# Minibinder design against a pentapeptide repeat protein

Target, a pentapeptide repeat-containing protein from Pseudonocardiaceae (possibly a single domain): MEFLQCRGIGWQLELAQAQDVFVEDSRLDYAVLRIEKVKGHLVLSGCSLREAVITGDVSNVLFTDCDLTGAEFQATRAAGCDLRGSELTGARGLLTLRGATLDASQASSAAAAIVTDAGLLLGD

Starting binder, 64 residues: SEVDYVGVAKYDAGKDGSPAYVLKPKKPMSDKEMIAANLKLKNMSIAEMEAYAKKNGFEYVEIR

Here is the predicted structure of the unmutated complex.
């Protein structure tokens, strides 16, 4: 199943039982992704997901070169989730992503998001 | 150019590789209109989405 160059502003993607889903080069700002069960691949590549809400089992999901600015994660499982190359500024719920992979270039914005979610205030 | 989608990509429960069902607008929609339509459709079943598409002039599309 492939969604290529789609405009889905506020779109609802419900993957109750799915197999091999690819979403490429699409505008999904404010979308809601509900992930229960996906066999094989789930890959979002080159997508805008600004202010999106991502819930459920994100195990082994790839977010490749996505804009996740201000996105909210409510993951139940995240082992093998890969976020490398994606923009995470202002993201929320990163603590639900236990087992996901970030690279060192993302660590600063991820730490700021986690600290803010914990109720600490960032000065300066 | 981009392809507009409204509604929900849903699978039939209990079937691997089942198609997704989406609504394609027949007229241009603003971002605000797309958000409002998607909020209305988010709790609909596949059958309810098909009926909504028929009543409101959307194309009901199967994606494989």
């Amino acid at each position: 199943m492939e969604f290529l160059q789609c405009r889905g502003i506020g779109w609802q993607l419900e993957l109750a039982q799915a197999q091999d889903v690819f979403v490429e080069d699409s505008r999904l700002d404010y979308a809601v992704l509900r992930i229960e069960k996906v066999k094989g691949h789930l890959v979002l590549s080159g997508c805008s997901l600004r202010e999106a809400v991502i819930t459920g089992d994100v195990s082994n999901v790839l977010f490749t070169d996505c804009d996740l600015t201000g996105a909210e994660f409510q993951a139940t499982r995240a082992a093998g989730c890969d976020l490398r190359g994606s923009e995470l500024t202002g993201a929320r719920g990163l603590l639900t992503l236990r087992g996901a992979t970030l690279d060192a270039s993302q660590a600063s914005s991820a730490a700021a998001a986690i600290v803010t979610d914990a109720g600490l205030l960032l000065g300066d | 150019s981009e392809v507009d989608y409204v509604g929900v990509a849903k699978y039939d429960a209990g079937k691997d590789g089942s198609p997704a069902y989406v609504l394609k607008p027949k007229k241009p929609m603003s971002d605000k209109e797309m958000i409002a339509a998607n909020l209305k459709l988010k709790n609909m079943s596949i059958a309810e989405m098909e009926a909504y598409a028929k009543k409101n002039g959307f194309e009901y599309v199967e994606i494989r």

The site lies near the target's N-terminus. It includes strand residues such as Met1, Phe3 and Gln12 to Leu15, a loop from Gln5 to Trp11, and another from Ala16 to Gln19. The binder's opening loop and first strand run along this stretch, while its first helix faces the target's Arg7, Ile9 and Tyr30.

All structures and outcomes here are computed predictions, not laboratory measurements. Each variant edits the baseline, the best design so far, and is compared with it.

## 1. G14N + I35P + K42L

With G14N + I35P + K42L, the modelled interface deteriorates. No reliable pose emerges, so only the old contacts offer clues. The binder's Gly14 backbone hydrogen-bonds to target Gln17, its Ile35 rests against target Ile9 and Tyr30, and its Lys42 lies along target Gln12. Proline may disrupt the helix at position 35, but that edit is not isolated. The starting design remains the baseline.

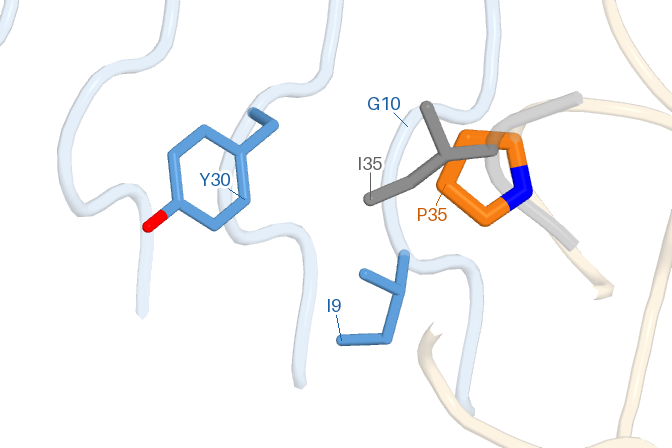
I35P near target Ile9, Gly10 and Tyr30, with the old side chain in gray, the new one in orange and target residues in blue. These views use one predicted model apiece and draw its polar contacts as dashes; only those that persist from model to model count as bonds in the text.

## 2. Y5F + V8L

Y5F + V8L makes predicted binding stronger. In the binder's opening loop, Phe5 keeps the tyrosine's contacts with target Phe3 and Cys6 and its backbone hydrogen bond to Arg7, and also reaches Gly8 and Trp11. A ring without a hydroxyl may suit this largely nonpolar patch. On the binder's first strand, Leu8 touches target Gln12, whereas valine also touched Glu14. Either edit could contribute, and both enter the baseline.

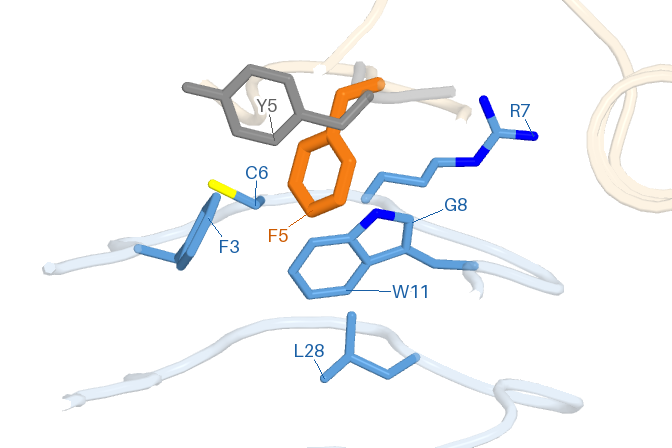
Y5F among target Phe3, Cys6, Arg7, Gly8 and Trp11.

## 3. K10S + D12S + K42S

The predicted effect of K10S + D12S + K42S is negative. Binder Lys10 and Asp12 lie against target Glu14 and Ala16 respectively, and the serines only graze that region. Binder Ser42 still meets target Gln12. The binder's unedited Ala9 loses its contact with target Trp11 and its backbone hydrogen bonds to Gln12 and Glu14, suggesting that the strand pairing has loosened. The edits are dropped.

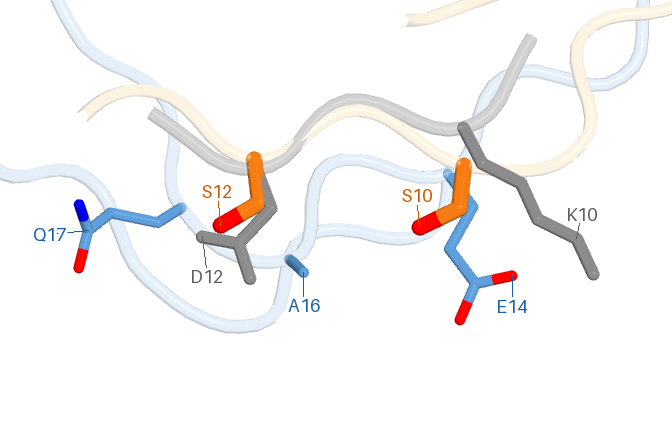
K10S and D12S beside target Glu14, Ala16 and Gln17.

## 4. D4I + A13K

The modelled interaction gets weaker with D4I + A13K. Binder Asp4 forms a salt bridge with target Arg7, which uncharged isoleucine cannot replace. In the loop after the binder's first strand, Ala13 bonds to the backbone of target Gln17 and touches Gln19, while Lys13 finds no lasting partner. Binder Tyr11 also loses its hold on target Gln19 and Val21. The lost charge pair is a plausible cause, though both regions change. Neither edit is kept.

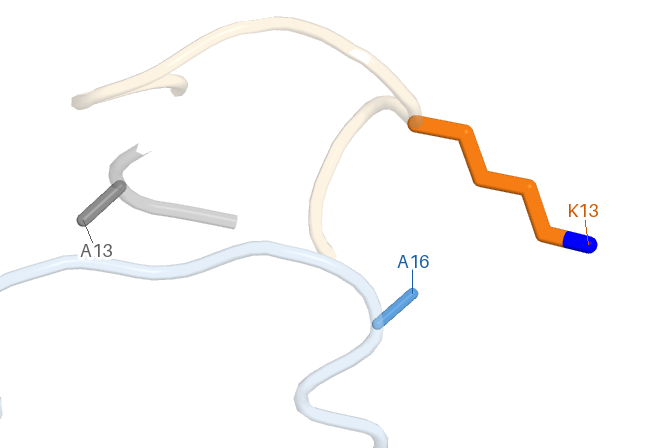
A13K near target Ala16, with the old binder laid onto the new pose.

## 5. V3H + Y11W + N38G

V3H + Y11W + N38G weakens predicted binding. Binder Val3 makes backbone hydrogen bonds to target Gln5 and Arg7, and histidine keeps only the Arg7 link. The binder's new Trp11 retains contact with target Met1, Leu15 and Val21 and adds Gln17 and Ala18, but lacks the tyrosine's hydrogen bonds to Glu14, Ala16 and Gln19. In the binder helix, Gly38 gives up the asparagine's bonds to the backbone of target Ile9 and Gly10. With losses at every edited position, no single cause stands out. The baseline stays.

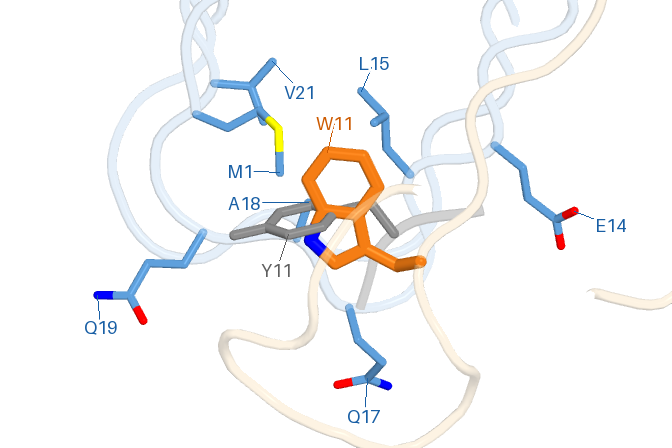
Y11W near target Met1, Leu15, Gln17, Ala18 and Val21.

## 6. V22E + N38T

For V22E + N38T, the modelled interface deteriorates sharply, leaving no trustworthy pose. Val22, on the binder's second strand, sits at the fringe of target Phe3 and Trp11, where a carboxylate may be poorly accommodated. Threonine at binder position 38 is β-branched, which helices tend to disfavor, and may not reach the target's Ile9 and Gly10 backbone as asparagine does. Both edits are discarded.

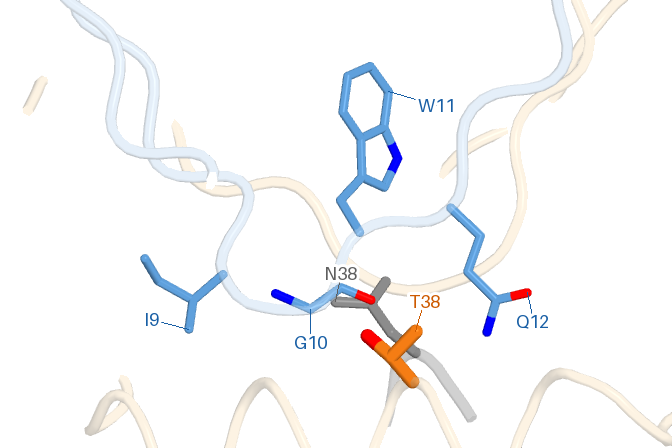
N38T beside target Ile9, Gly10, Trp11 and Gln12.

## 7. E2V + Y11F

Predicted binding is weaker with E2V + Y11F. Valine at binder position 2 still touches target Arg7 but loses the glutamate's salt bridge to Arg27. Binder Phe11 stays against target Met1, Leu15 and Val21, but has no hydroxyl, and the tyrosine's bond to the Gln19 backbone disappears. Binder Phe5 also slips away from target Gly8 and Trp11. Either lost polar link could matter, and the baseline is unchanged.

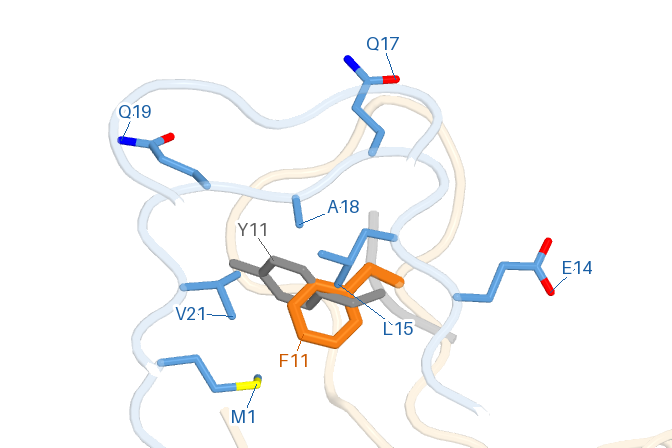
Y11F near target Met1, Leu15, Ala18, Gln19 and Val21.

## 8. Y11W + A13K + N38G

With Y11W + A13K + N38G, the modelled interaction gets much stronger. Binder Trp11 covers the tyrosine's partners, target Met1, Leu15 and Val21, and extends to Phe3, Leu13, Gln17 and Ala18. It keeps the backbone bond to Glu14, though the bonds to Ala16 and Gln19 go. Nearby, binder Ala9 gains contact with target Leu13, binder Lys10 forms a salt bridge with target Glu14, and binder Ser18 bonds to the target's Gln17 backbone. The binder's Lys13 and Gly38 give up their predecessors' hydrogen bonds and only skim the target.

The larger indole plausibly fills this hydrophobic surface better. Yet each edit has already appeared in a weaker variant, alongside D4I or V3H. Those companions may have masked a benefit, or the present edits may need one another. All three enter the baseline.

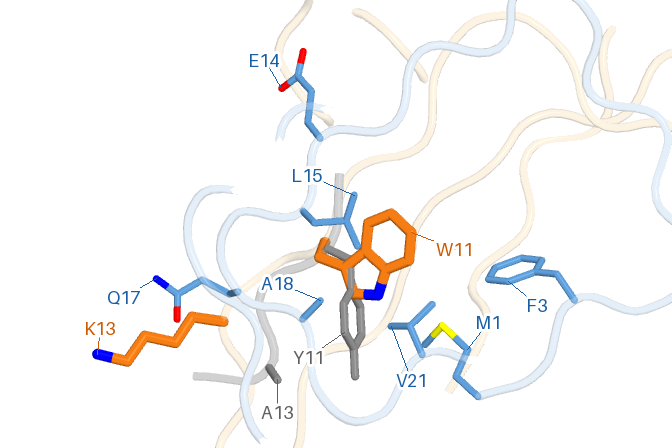
Y11W and A13K near target Met1, Phe3, Glu14, Leu15, Gln17 and Val21.

## 9. F5I + S30T + N43D

F5I + S30T + N43D has a strongly negative predicted effect. Binder Ile5 keeps the same target partners as phenylalanine, and binder Thr30, like serine, hardly reaches target Arg7. The clearest change is in the loop after the binder's helix, where Asn43 hydrogen-bonds to target Glu14 and Arg34 and aspartate holds neither. Repulsion from Glu14 may be responsible. Binder Ser18 also loses target Gln17 and Ala18, and a new salt bridge from binder Asp16 to target Lys39 does not compensate. The baseline is retained.

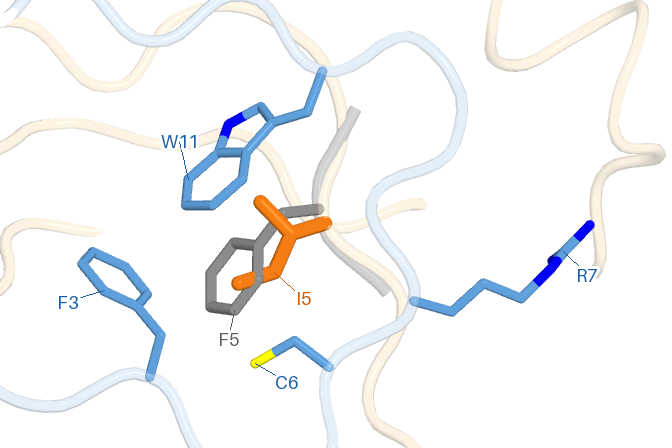
F5I among target Phe3, Cys6, Arg7 and Trp11.

## 10. G7A + I35F

The modelled interface deteriorates markedly under G7A + I35F. In the baseline, binder Gly7 makes a backbone hydrogen bond to target Gln12. Alanine loses it, and the binder's Leu8 and Ala9 shed contacts too, perhaps because the entry to the strand needs glycine's flexibility. In the helix, binder Phe35 touches target Tyr30 but no longer Ile9, so the extra bulk brings no wider coverage. Neither edit carries forward.

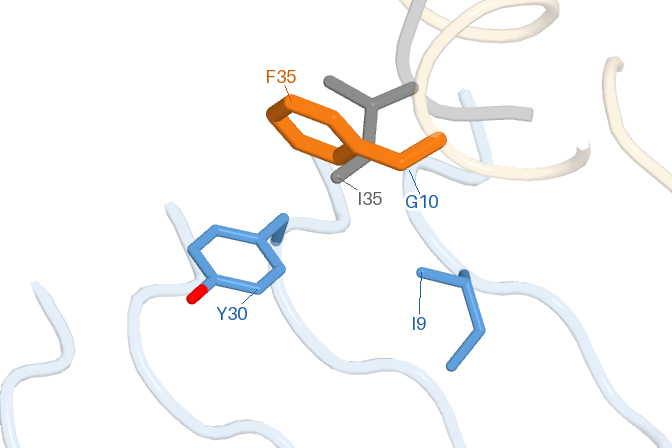
I35F beside target Ile9, Gly10 and Tyr30.

## 11. E2N + A20S

E2N + A20S leaves predicted binding far weaker, and the complex cannot be placed with confidence. Asparagine removes the charge with which binder Glu2 pairs with target Arg27. Serine adds a polar group where Ala20, on the binder's second strand, meets nonpolar target Met1. Either could be costly, and both are dropped.

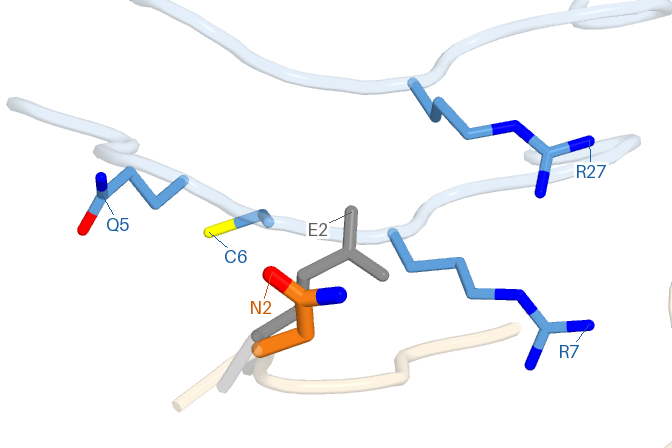
E2N near target Gln5, Cys6, Arg7 and Arg27.

## 12. E2Q + K13N

The modelled interaction gets much weaker with E2Q + K13N. Binder Gln2 leaves target Arg7 and Arg27 for Gln5, while binder Asn13 is as peripheral to target Gln17 as lysine is. Binder Asp31 picks up target Arg27, but binder Lys42 comes close to the like-charged target Arg34, and binder Asn43 loses its bond to target Glu14. Since glutamine nearly matches glutamate in shape, charge at position 2 probably matters, although the edit is not tested alone. The baseline stands.

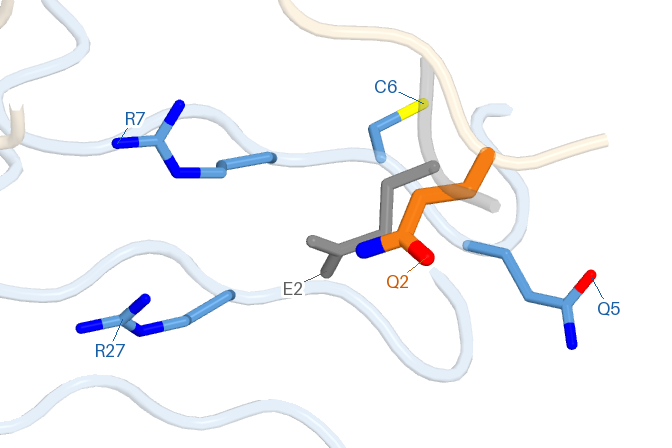
E2Q near target Gln5, Cys6, Arg7 and Arg27.

## 13. D31L + M34Q

For D31L + M34Q, the predicted effect is strongly negative, with no dependable pose. Both binder helix residues engage target Arg7 and Ile9 in the baseline, with Asp31 supplying a salt bridge to the arginine. Leucine removes that charge and glutamine makes the neighboring contact more polar, which may undo the helix's fit. The edits are not adopted.

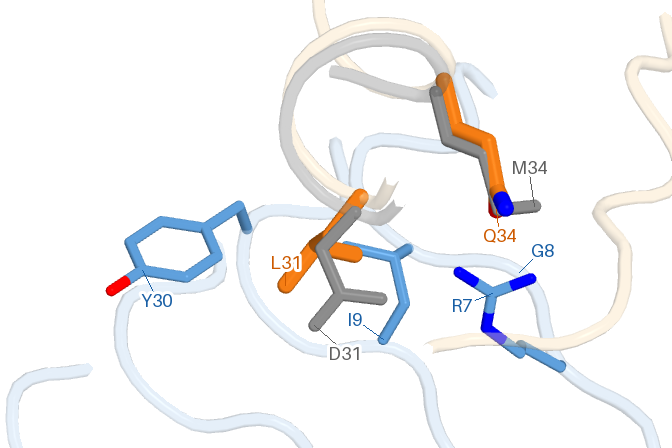
D31L and M34Q near target Arg7, Gly8, Ile9 and Tyr30, with the variant laid onto the earlier design's pose.

## 14. D4F + I35L

D4F + I35L greatly weakens predicted binding and yields no settled binding mode. As with D4I, binder position 4 can no longer form a salt bridge with target Arg7. Leucine at binder position 35 is a milder change, though its branching may fit target Ile9 and Tyr30 less well. The baseline keeps Asp4 and Ile35.

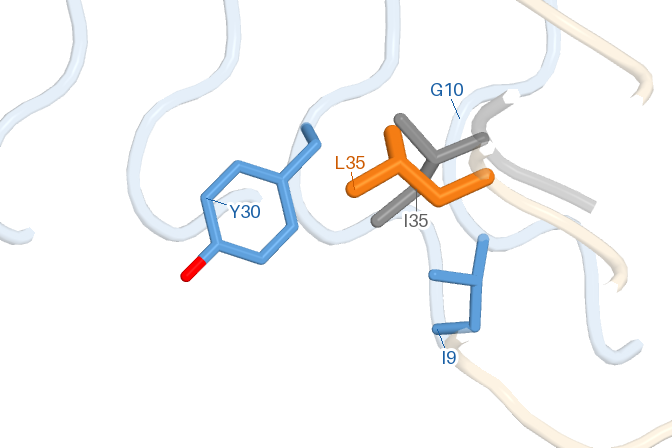
I35L beside target Ile9, Gly10 and Tyr30.

## 15. D12A + D31T

With D12A + D31T, the modelled interface deteriorates severely, and its geometry is uncertain. Binder Asp12 only brushes target Gln17 in the baseline, so removing the salt bridge between binder Asp31 and target Arg7 is the likelier cause. An effect of alanine on the binder's loop remains possible. Both edits are set aside.

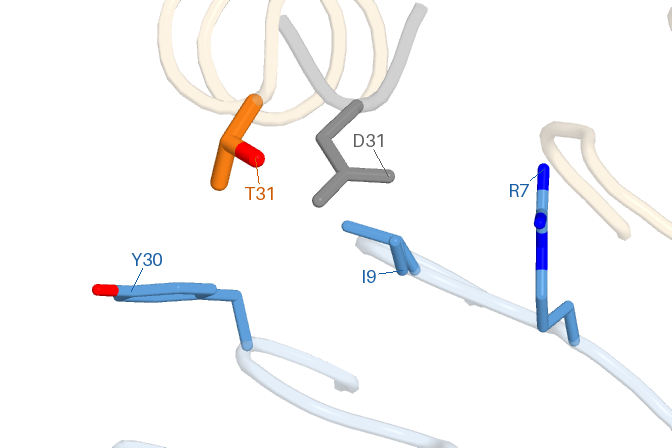
D31T near target Arg7, Ile9 and Tyr30.

## 16. F5E + L39Y

Predicted binding is much weaker for F5E + L39Y. Binder Glu5 loses the ring's contacts with target Phe3, Cys6 and Trp11 and the backbone bond to Arg7. The binder's Glu2, Val3 and Asp4 lose contacts as well. In the helix, binder Tyr39 stays marginal to target Gln12, like leucine. A charge on the nonpolar patch probably unsettles the opening loop. The baseline does not change.

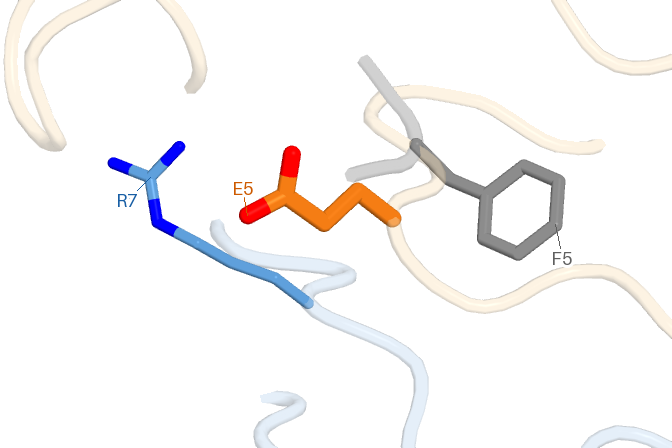
F5E near target Arg7, with the old binder laid onto the new pose.

## The resulting design

The best design is variant 8, which carries Y5F + V8L + Y11W + A13K + N38G. Its modelled interface is confidently predicted and much improved over the start.

Final binder: SEVDFVGLAKWDKGKDGSPAYVLKPKKPMSDKEMIAAGLKLKNMSIAEMEAYAKKNGFEYVEIR

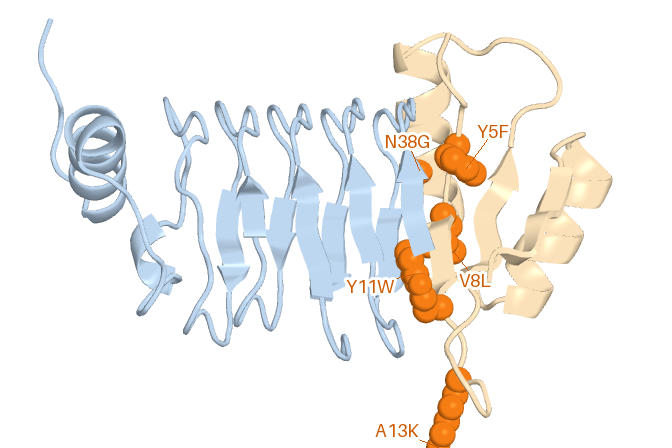
The final complex, with the target in pale blue, the binder in pale orange and side chains that differ from the start as orange spheres.

## What this target wants from a binder

The predictions favor two aromatic anchors on the binder: Phe5 against target Phe3, Cys6 and Trp11, and tryptophan at position 11 across target Met1, Leu13, Leu15 and Val21. The tryptophan's benefit appears only alongside Lys13 and Gly38. Backbone pairing through binder Val3, Gly7 and Ala9 holds this stretch along the target.

They also favor acidic side chains at binder positions 2, 4 and 31, facing target Arg27 and Arg7. Target Glu14 is met by binder Lys10 and neutral Asn43, while binder Met34 and Ile35 provide nonpolar cover for target Ile9.

The changes to avoid are neutralizing those acids, placing charge against the aromatic patch, and disturbing the paired backbone or the helix. Because every variant combines edits, these preferences for individual positions remain inferences.